Substitutions in a minibinder against an Acidaminococcus PTS system protein

The target is a PTS system protein from Acidaminococcus, or possibly one domain of it. Its binding site spans several strands and the neighbouring loops and helices.

Target sequence: MGFFNFHKKTELLAPMTGRVIPLEKVPDAVFSQKTLGEGAAIMPEDGLVTAPCDGTIAYVPDTKHAIALTSTKGVEVLIHVGIDTVSLQGEGFDALVKEGDSVSRGQGLLQVDLSLLASKKMNPVTPLVVTGGAASITLLQKEGTRVESGKDAIVSVKEEEE

Starting minibinder, 89 residues: KRNYSDKELSEAADVAVEYLLLVNNSSEKEAEKVFKKAQKEVKKYMKKFSSLQKIKIAFMFQEKVAEIEESITDHGKKYAKRFQIVINQ

All structures and binding outcomes here come from computation, not measurement. Each variant is compared with the template, the best design so far, and every substitution is in the binder.

1. Problem: What does lysine 81 to methionine, in helix 4, do? Solution: Predicted binding is reduced. Lys81 forms salt bridges with target Asp28 and Asp84, whereas neutral methionine only grazes Asp28, Ala29 and Val30. Losing the charge pairing probably costs this template something, although binder Ile55 gains contact with target Leu78.

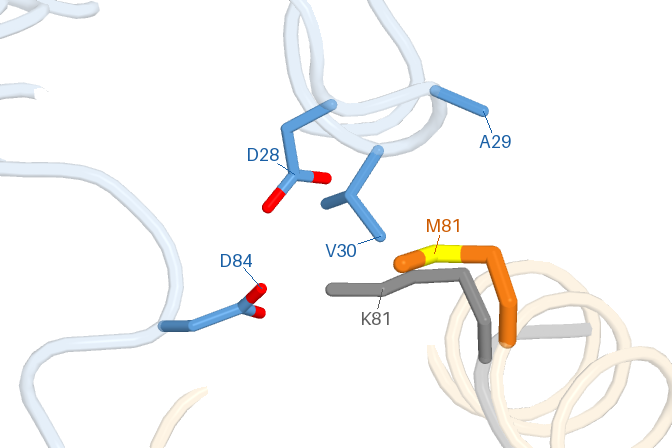
Lysine 81 to methionine, with the old side chain gray, the new one orange, and target Asp28, Ala29, Val30 and Asp84 blue. Only one of the repeated predictions is pictured each time, with dashes for its possible hydrogen bonds; a bond that most other predictions lack is treated as absent in the text.

2. Problem: How does lysine 81 to histidine fare? Solution: It reduces predicted binding. A hydrogen bond to target Asp28 replaces the salt bridges. Shorter and mostly uncharged, histidine seems an incomplete replacement here.

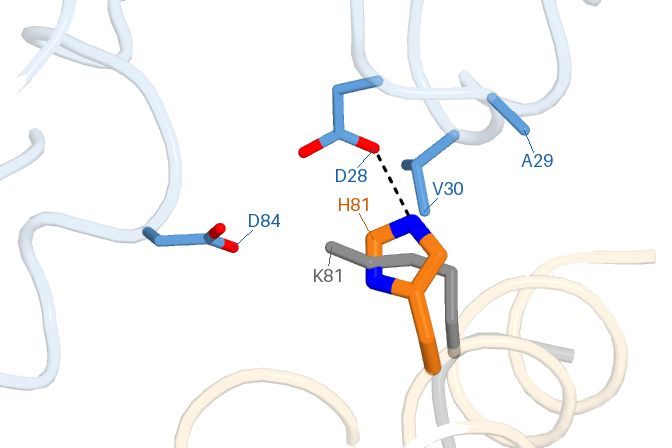
Lysine 81 to histidine, near target Asp28 and Asp84.

3. Problem: What follows from glutamine 62 to methionine, in helix 3? Solution: Predicted binding is essentially unchanged. Glutamine rests against target Val86, which methionine hardly reaches. Meanwhile, binder Phe59 meets target Pro61 and binder Glu63 hydrogen-bonds to target Thr63, perhaps compensating. The template keeps Gln62.

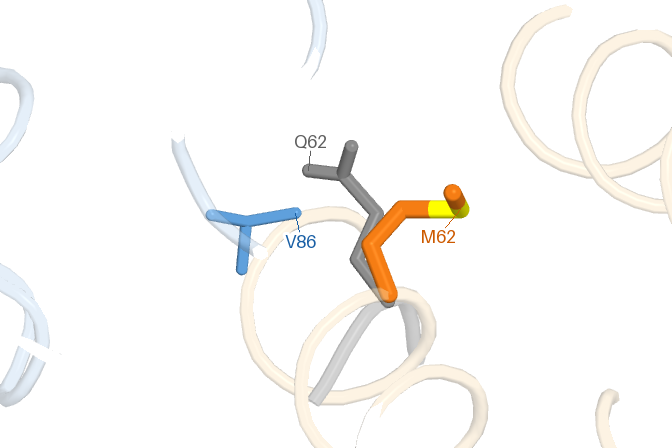
Glutamine 62 to methionine, beside target Val86.

4. Problem: What is the effect of isoleucine 55 to lysine, in helix 3? Solution: Predicted binding is greatly reduced. Ile55 lies against target Thr131, but the variant cannot be placed reliably, so its contacts are unknown. A charge may be poorly tolerated on this largely nonpolar patch of strands.

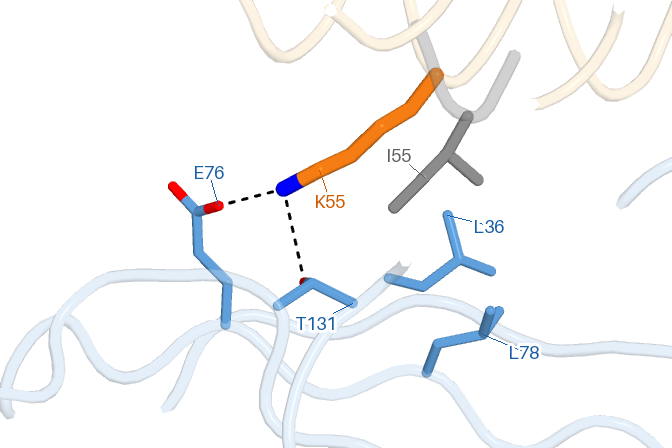
Isoleucine 55 to lysine, with target Leu36, Glu76, Leu78 and Thr131.

5. Problem: What if phenylalanine 59 to asparagine accompanies asparagine 88 to arginine? Solution: The pair sharply reduces predicted binding and leaves no trustworthy bound arrangement. In the template, Phe59 on helix 3 covers target Tyr59, His65, Ala66, Leu78 and His80, while Asn88 on helix 4 touches target Leu36. Replacing the ring with a small polar group could forfeit that packing, but neither substitution is tested alone.

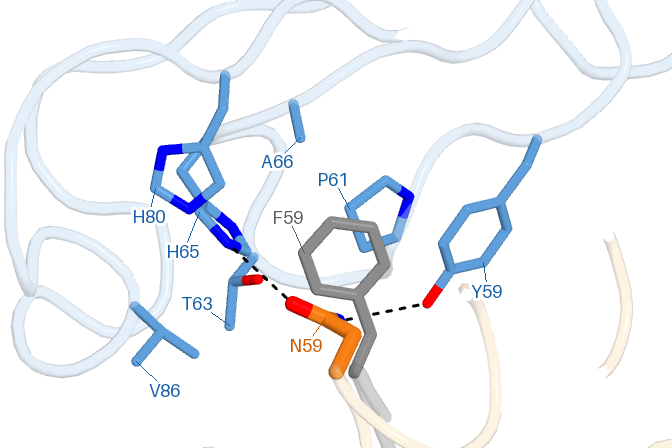
Phenylalanine 59 to asparagine, among target residues including Tyr59, His65, Ala66 and His80.

6. Problem: How does glutamine 62 to arginine compare with the template? Solution: Predicted binding is reduced. Arginine retains the contact with target Val86 and adds a salt bridge to Asp84, so the contacts do not explain the loss. An added salt bridge need not be a net gain.

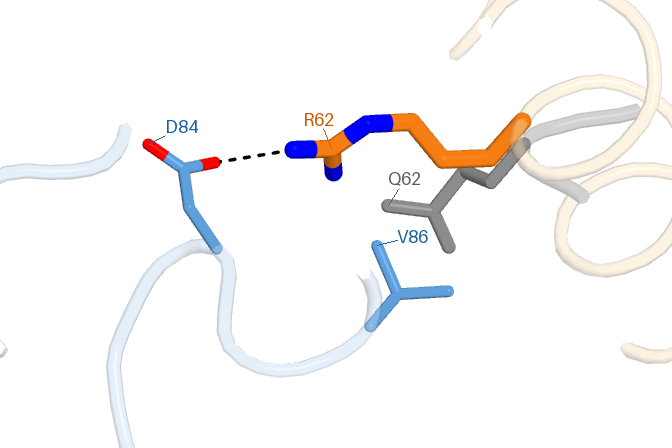
Glutamine 62 to arginine, with target Asp84 and Val86.

7. Problem: What comes of isoleucine 55 to valine? Solution: This variant has reduced predicted binding. Its side chain meets target Leu78 instead of Thr131. Valine is still nonpolar but has one carbon fewer, and may fill the space less well.

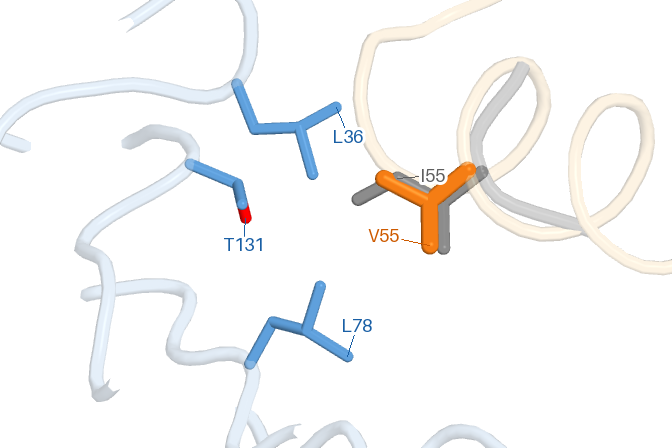
Isoleucine 55 to valine, near target Leu36, Leu78 and Thr131.

8. Problem: What does isoleucine 55 to glutamate do? Solution: Predicted binding is greatly reduced, and no dependable structure shows what replaces the contact with target Thr131. Since lysine behaves similarly, burying a charge of either sign is the likely difficulty.

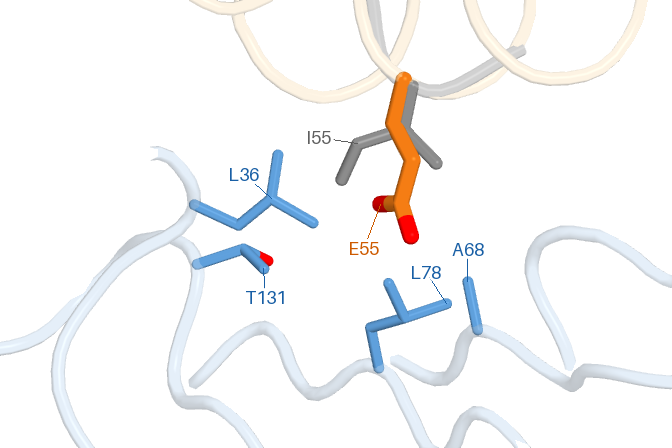
Isoleucine 55 to glutamate, overlaid on the template's pose, with target Leu36, Ala68, Leu78 and Thr131.

9. Problem: How does lysine 56 to valine, in helix 3, fare? Solution: The substitution reduces predicted binding. Both side chains lean on target Tyr59, but valine cannot keep the salt bridge to Glu99. That loss apparently outweighs new contacts from binder Glu63 to target Thr63, Val86 and the Asp62 backbone.

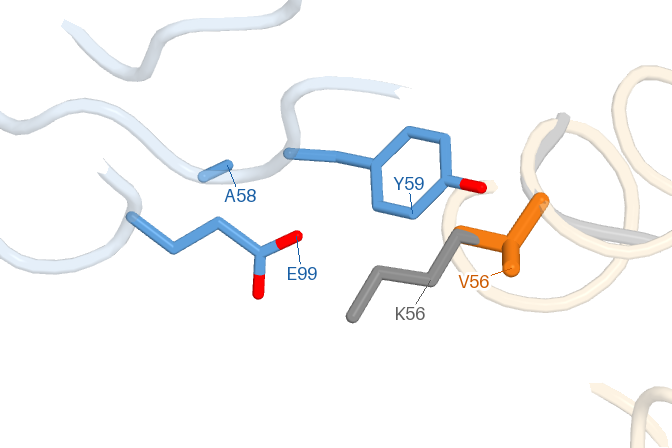
Lysine 56 to valine, beside target Ala58, Tyr59 and Glu99.

10. Problem: What happens with aspartate 6 to lysine plus isoleucine 55 to leucine? Solution: Predicted binding is improved, and both substitutions enter the template. Position 6, in helix 1, has no lasting target contact before or after. Leu55 sits against target Leu78 rather than Thr131. Binder Phe59 gains target Pro61, while binder Glu63 hydrogen-bonds to target Thr63 and touches Val86. Leucine keeps isoleucine's size but branches farther from the backbone, which may fit better, though its share of the gain is not isolated.

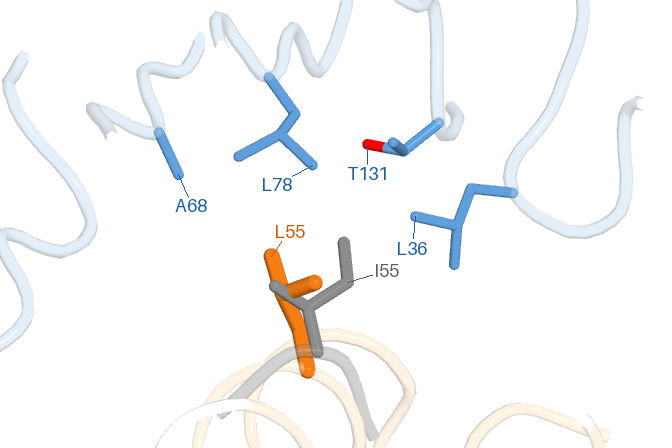
Isoleucine 55 to leucine, with target Leu36, Ala68, Leu78 and Thr131.

11. Problem: What follows from leucine 20 to phenylalanine, in helix 1? Solution: Predicted binding stays about the same. Neither residue consistently reaches the target, and added packing between binder Lys81 and target Asp28 brings no evident benefit. Leu20 remains.

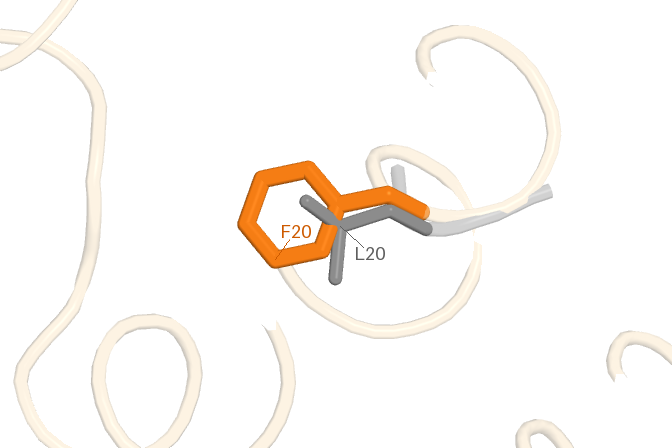
Leucine 20 to phenylalanine, with no target residue near enough to draw.

12. Problem: What is the effect of phenylalanine 59 to leucine? Solution: It improves predicted binding and is carried forward. Leucine keeps target Tyr59 but gives up Pro61, His65, Ala66, Leu78 and His80. Elsewhere, binder Ser51 hydrogen-bonds to target Glu76, binder Leu55 reaches target Thr131, and binder Lys56 hydrogen-bonds to the backbone of target Ala58. A smaller side chain that is still hydrophobic may let helix 3 settle better.

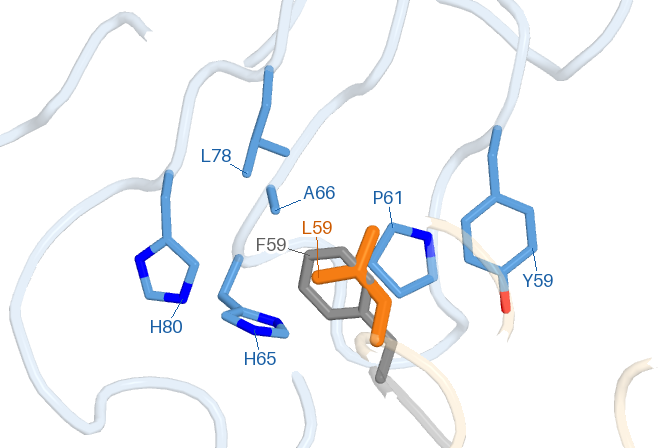
Phenylalanine 59 to leucine, among target Tyr59, Pro61, His65, Ala66, Leu78 and His80.

13. Problem: What comes of alanine 58 to methionine, in helix 3? Solution: Predicted binding is improved, making this variant the template. Alanine has no persistent target contact, whereas methionine extends to target Leu36, plausibly burying more nonpolar surface. Binder Leu59 also gains target Ala66, although binder Lys56 loses its hydrogen bond to the target backbone.

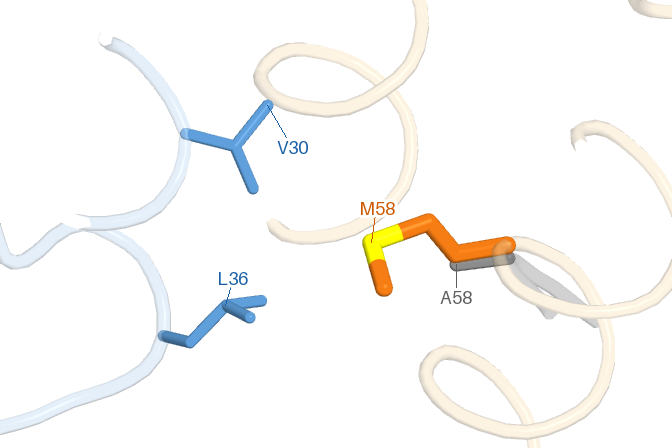
Alanine 58 to methionine, near target Val30 and Leu36.

14. Problem: How does lysine 81 to threonine fare? Solution: Predicted binding is about unchanged, and the template retains Lys81. Threonine loses the salt bridges to target Asp28 and Asp84 and merely brushes Asp28, Ala29 and Val30. These contacts do not explain why it is tolerated when methionine is not, but the two are tested on different templates.

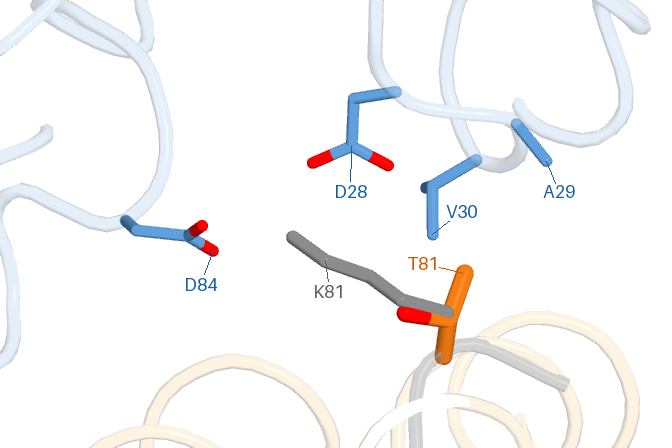
Lysine 81 to threonine, with target Asp28, Ala29, Val30 and Asp84.

15. Problem: What if lysine 56 to leucine is combined with methionine 58 to aspartate? Solution: Together they reduce predicted binding. Leu56 keeps target Tyr59 but loses the Glu99 salt bridge, and short, charged Asp58 scarcely meets target Leu36. Binder Lys6 now engages target Tyr59 and Glu99, and binder Leu59 trades target Ala66 for Pro61. Hydrogen bonds from binder Gln62 to target His80 and from binder Glu63 to the target Thr63 backbone disappear. Either substitution, or both, could be responsible.

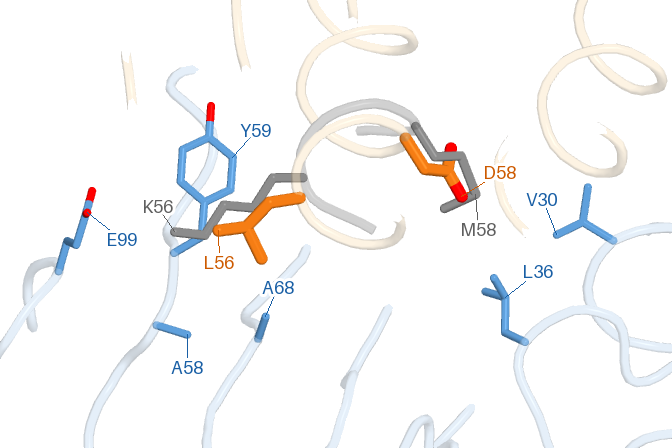
Lysine 56 to leucine and methionine 58 to aspartate, with target residues including Leu36, Tyr59 and Glu99.

16. Problem: What happens with glutamine 62 to tyrosine plus asparagine 88 to leucine? Solution: Predicted binding is greatly reduced. In this template Gln62 hydrogen-bonds to target His65 and His80. Tyrosine bonds instead to the side chain and backbone of target Asp84, while still touching Val86. Leu88 preserves contact with target Leu36, and binder Leu59 loses target Ala66. The bulky ring may disturb the fit, but the paired substitutions leave the cause open.

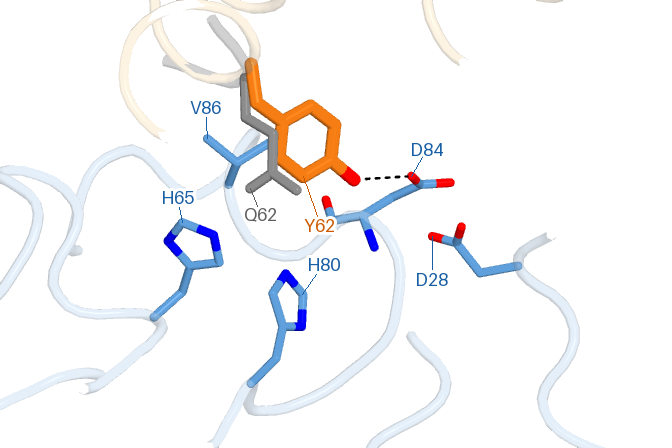
Glutamine 62 to tyrosine, near target His65, His80, Asp84 and Val86.

The best design is variant 13, whose predicted binding is greatly improved over the start. It carries aspartate 6 to lysine, isoleucine 55 to leucine, alanine 58 to methionine and phenylalanine 59 to leucine.

Final sequence: KRNYSKKELSEAADVAVEYLLLVNNSSEKEAEKVFKKAQKEVKKYMKKFSSLQKLKIMLMFQEKVAEIEESITDHGKKYAKRFQIVINQ

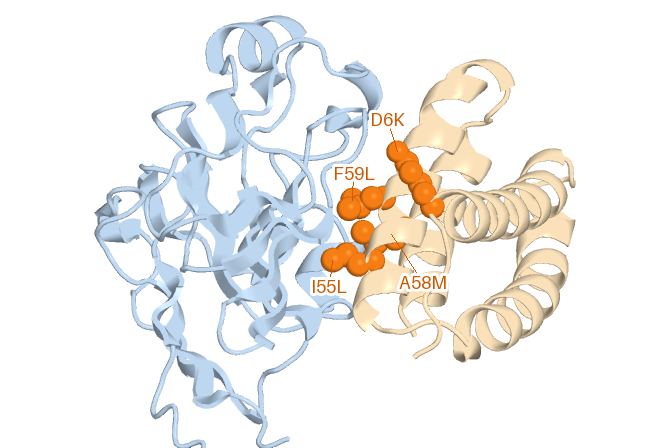
The final complex, with the target pale blue, the binder pale orange and the substituted side chains as orange spheres.

The predictions favor a binder whose helix 3 presents aliphatic side chains: Leu55 against target Leu78 and Thr131, Met58 against target Leu36, and Leu59 against target Tyr59 and Ala66. Around these, they favor binder Lys56 paired with target Glu99. Binder Gln62 suits target His65, His80 and Val86, although methionine is tolerated in the starting design, and binder Ser51 and Glu63 supply further hydrogen bonds. On helix 4, Gln84, Ile85 and Asn88 cover the target's surface around Val30 and Leu36. Lysine is a sound choice at binder position 81, though threonine does about as well in the final design.

The predictions argue against either charge or the smaller valine at binder position 55, valine at 56, arginine at 62 and, at least in the starting design, methionine or histidine at 81. Aspartate at 58, asparagine at 59 and tyrosine at 62 are also suspect, on evidence from paired substitutions only.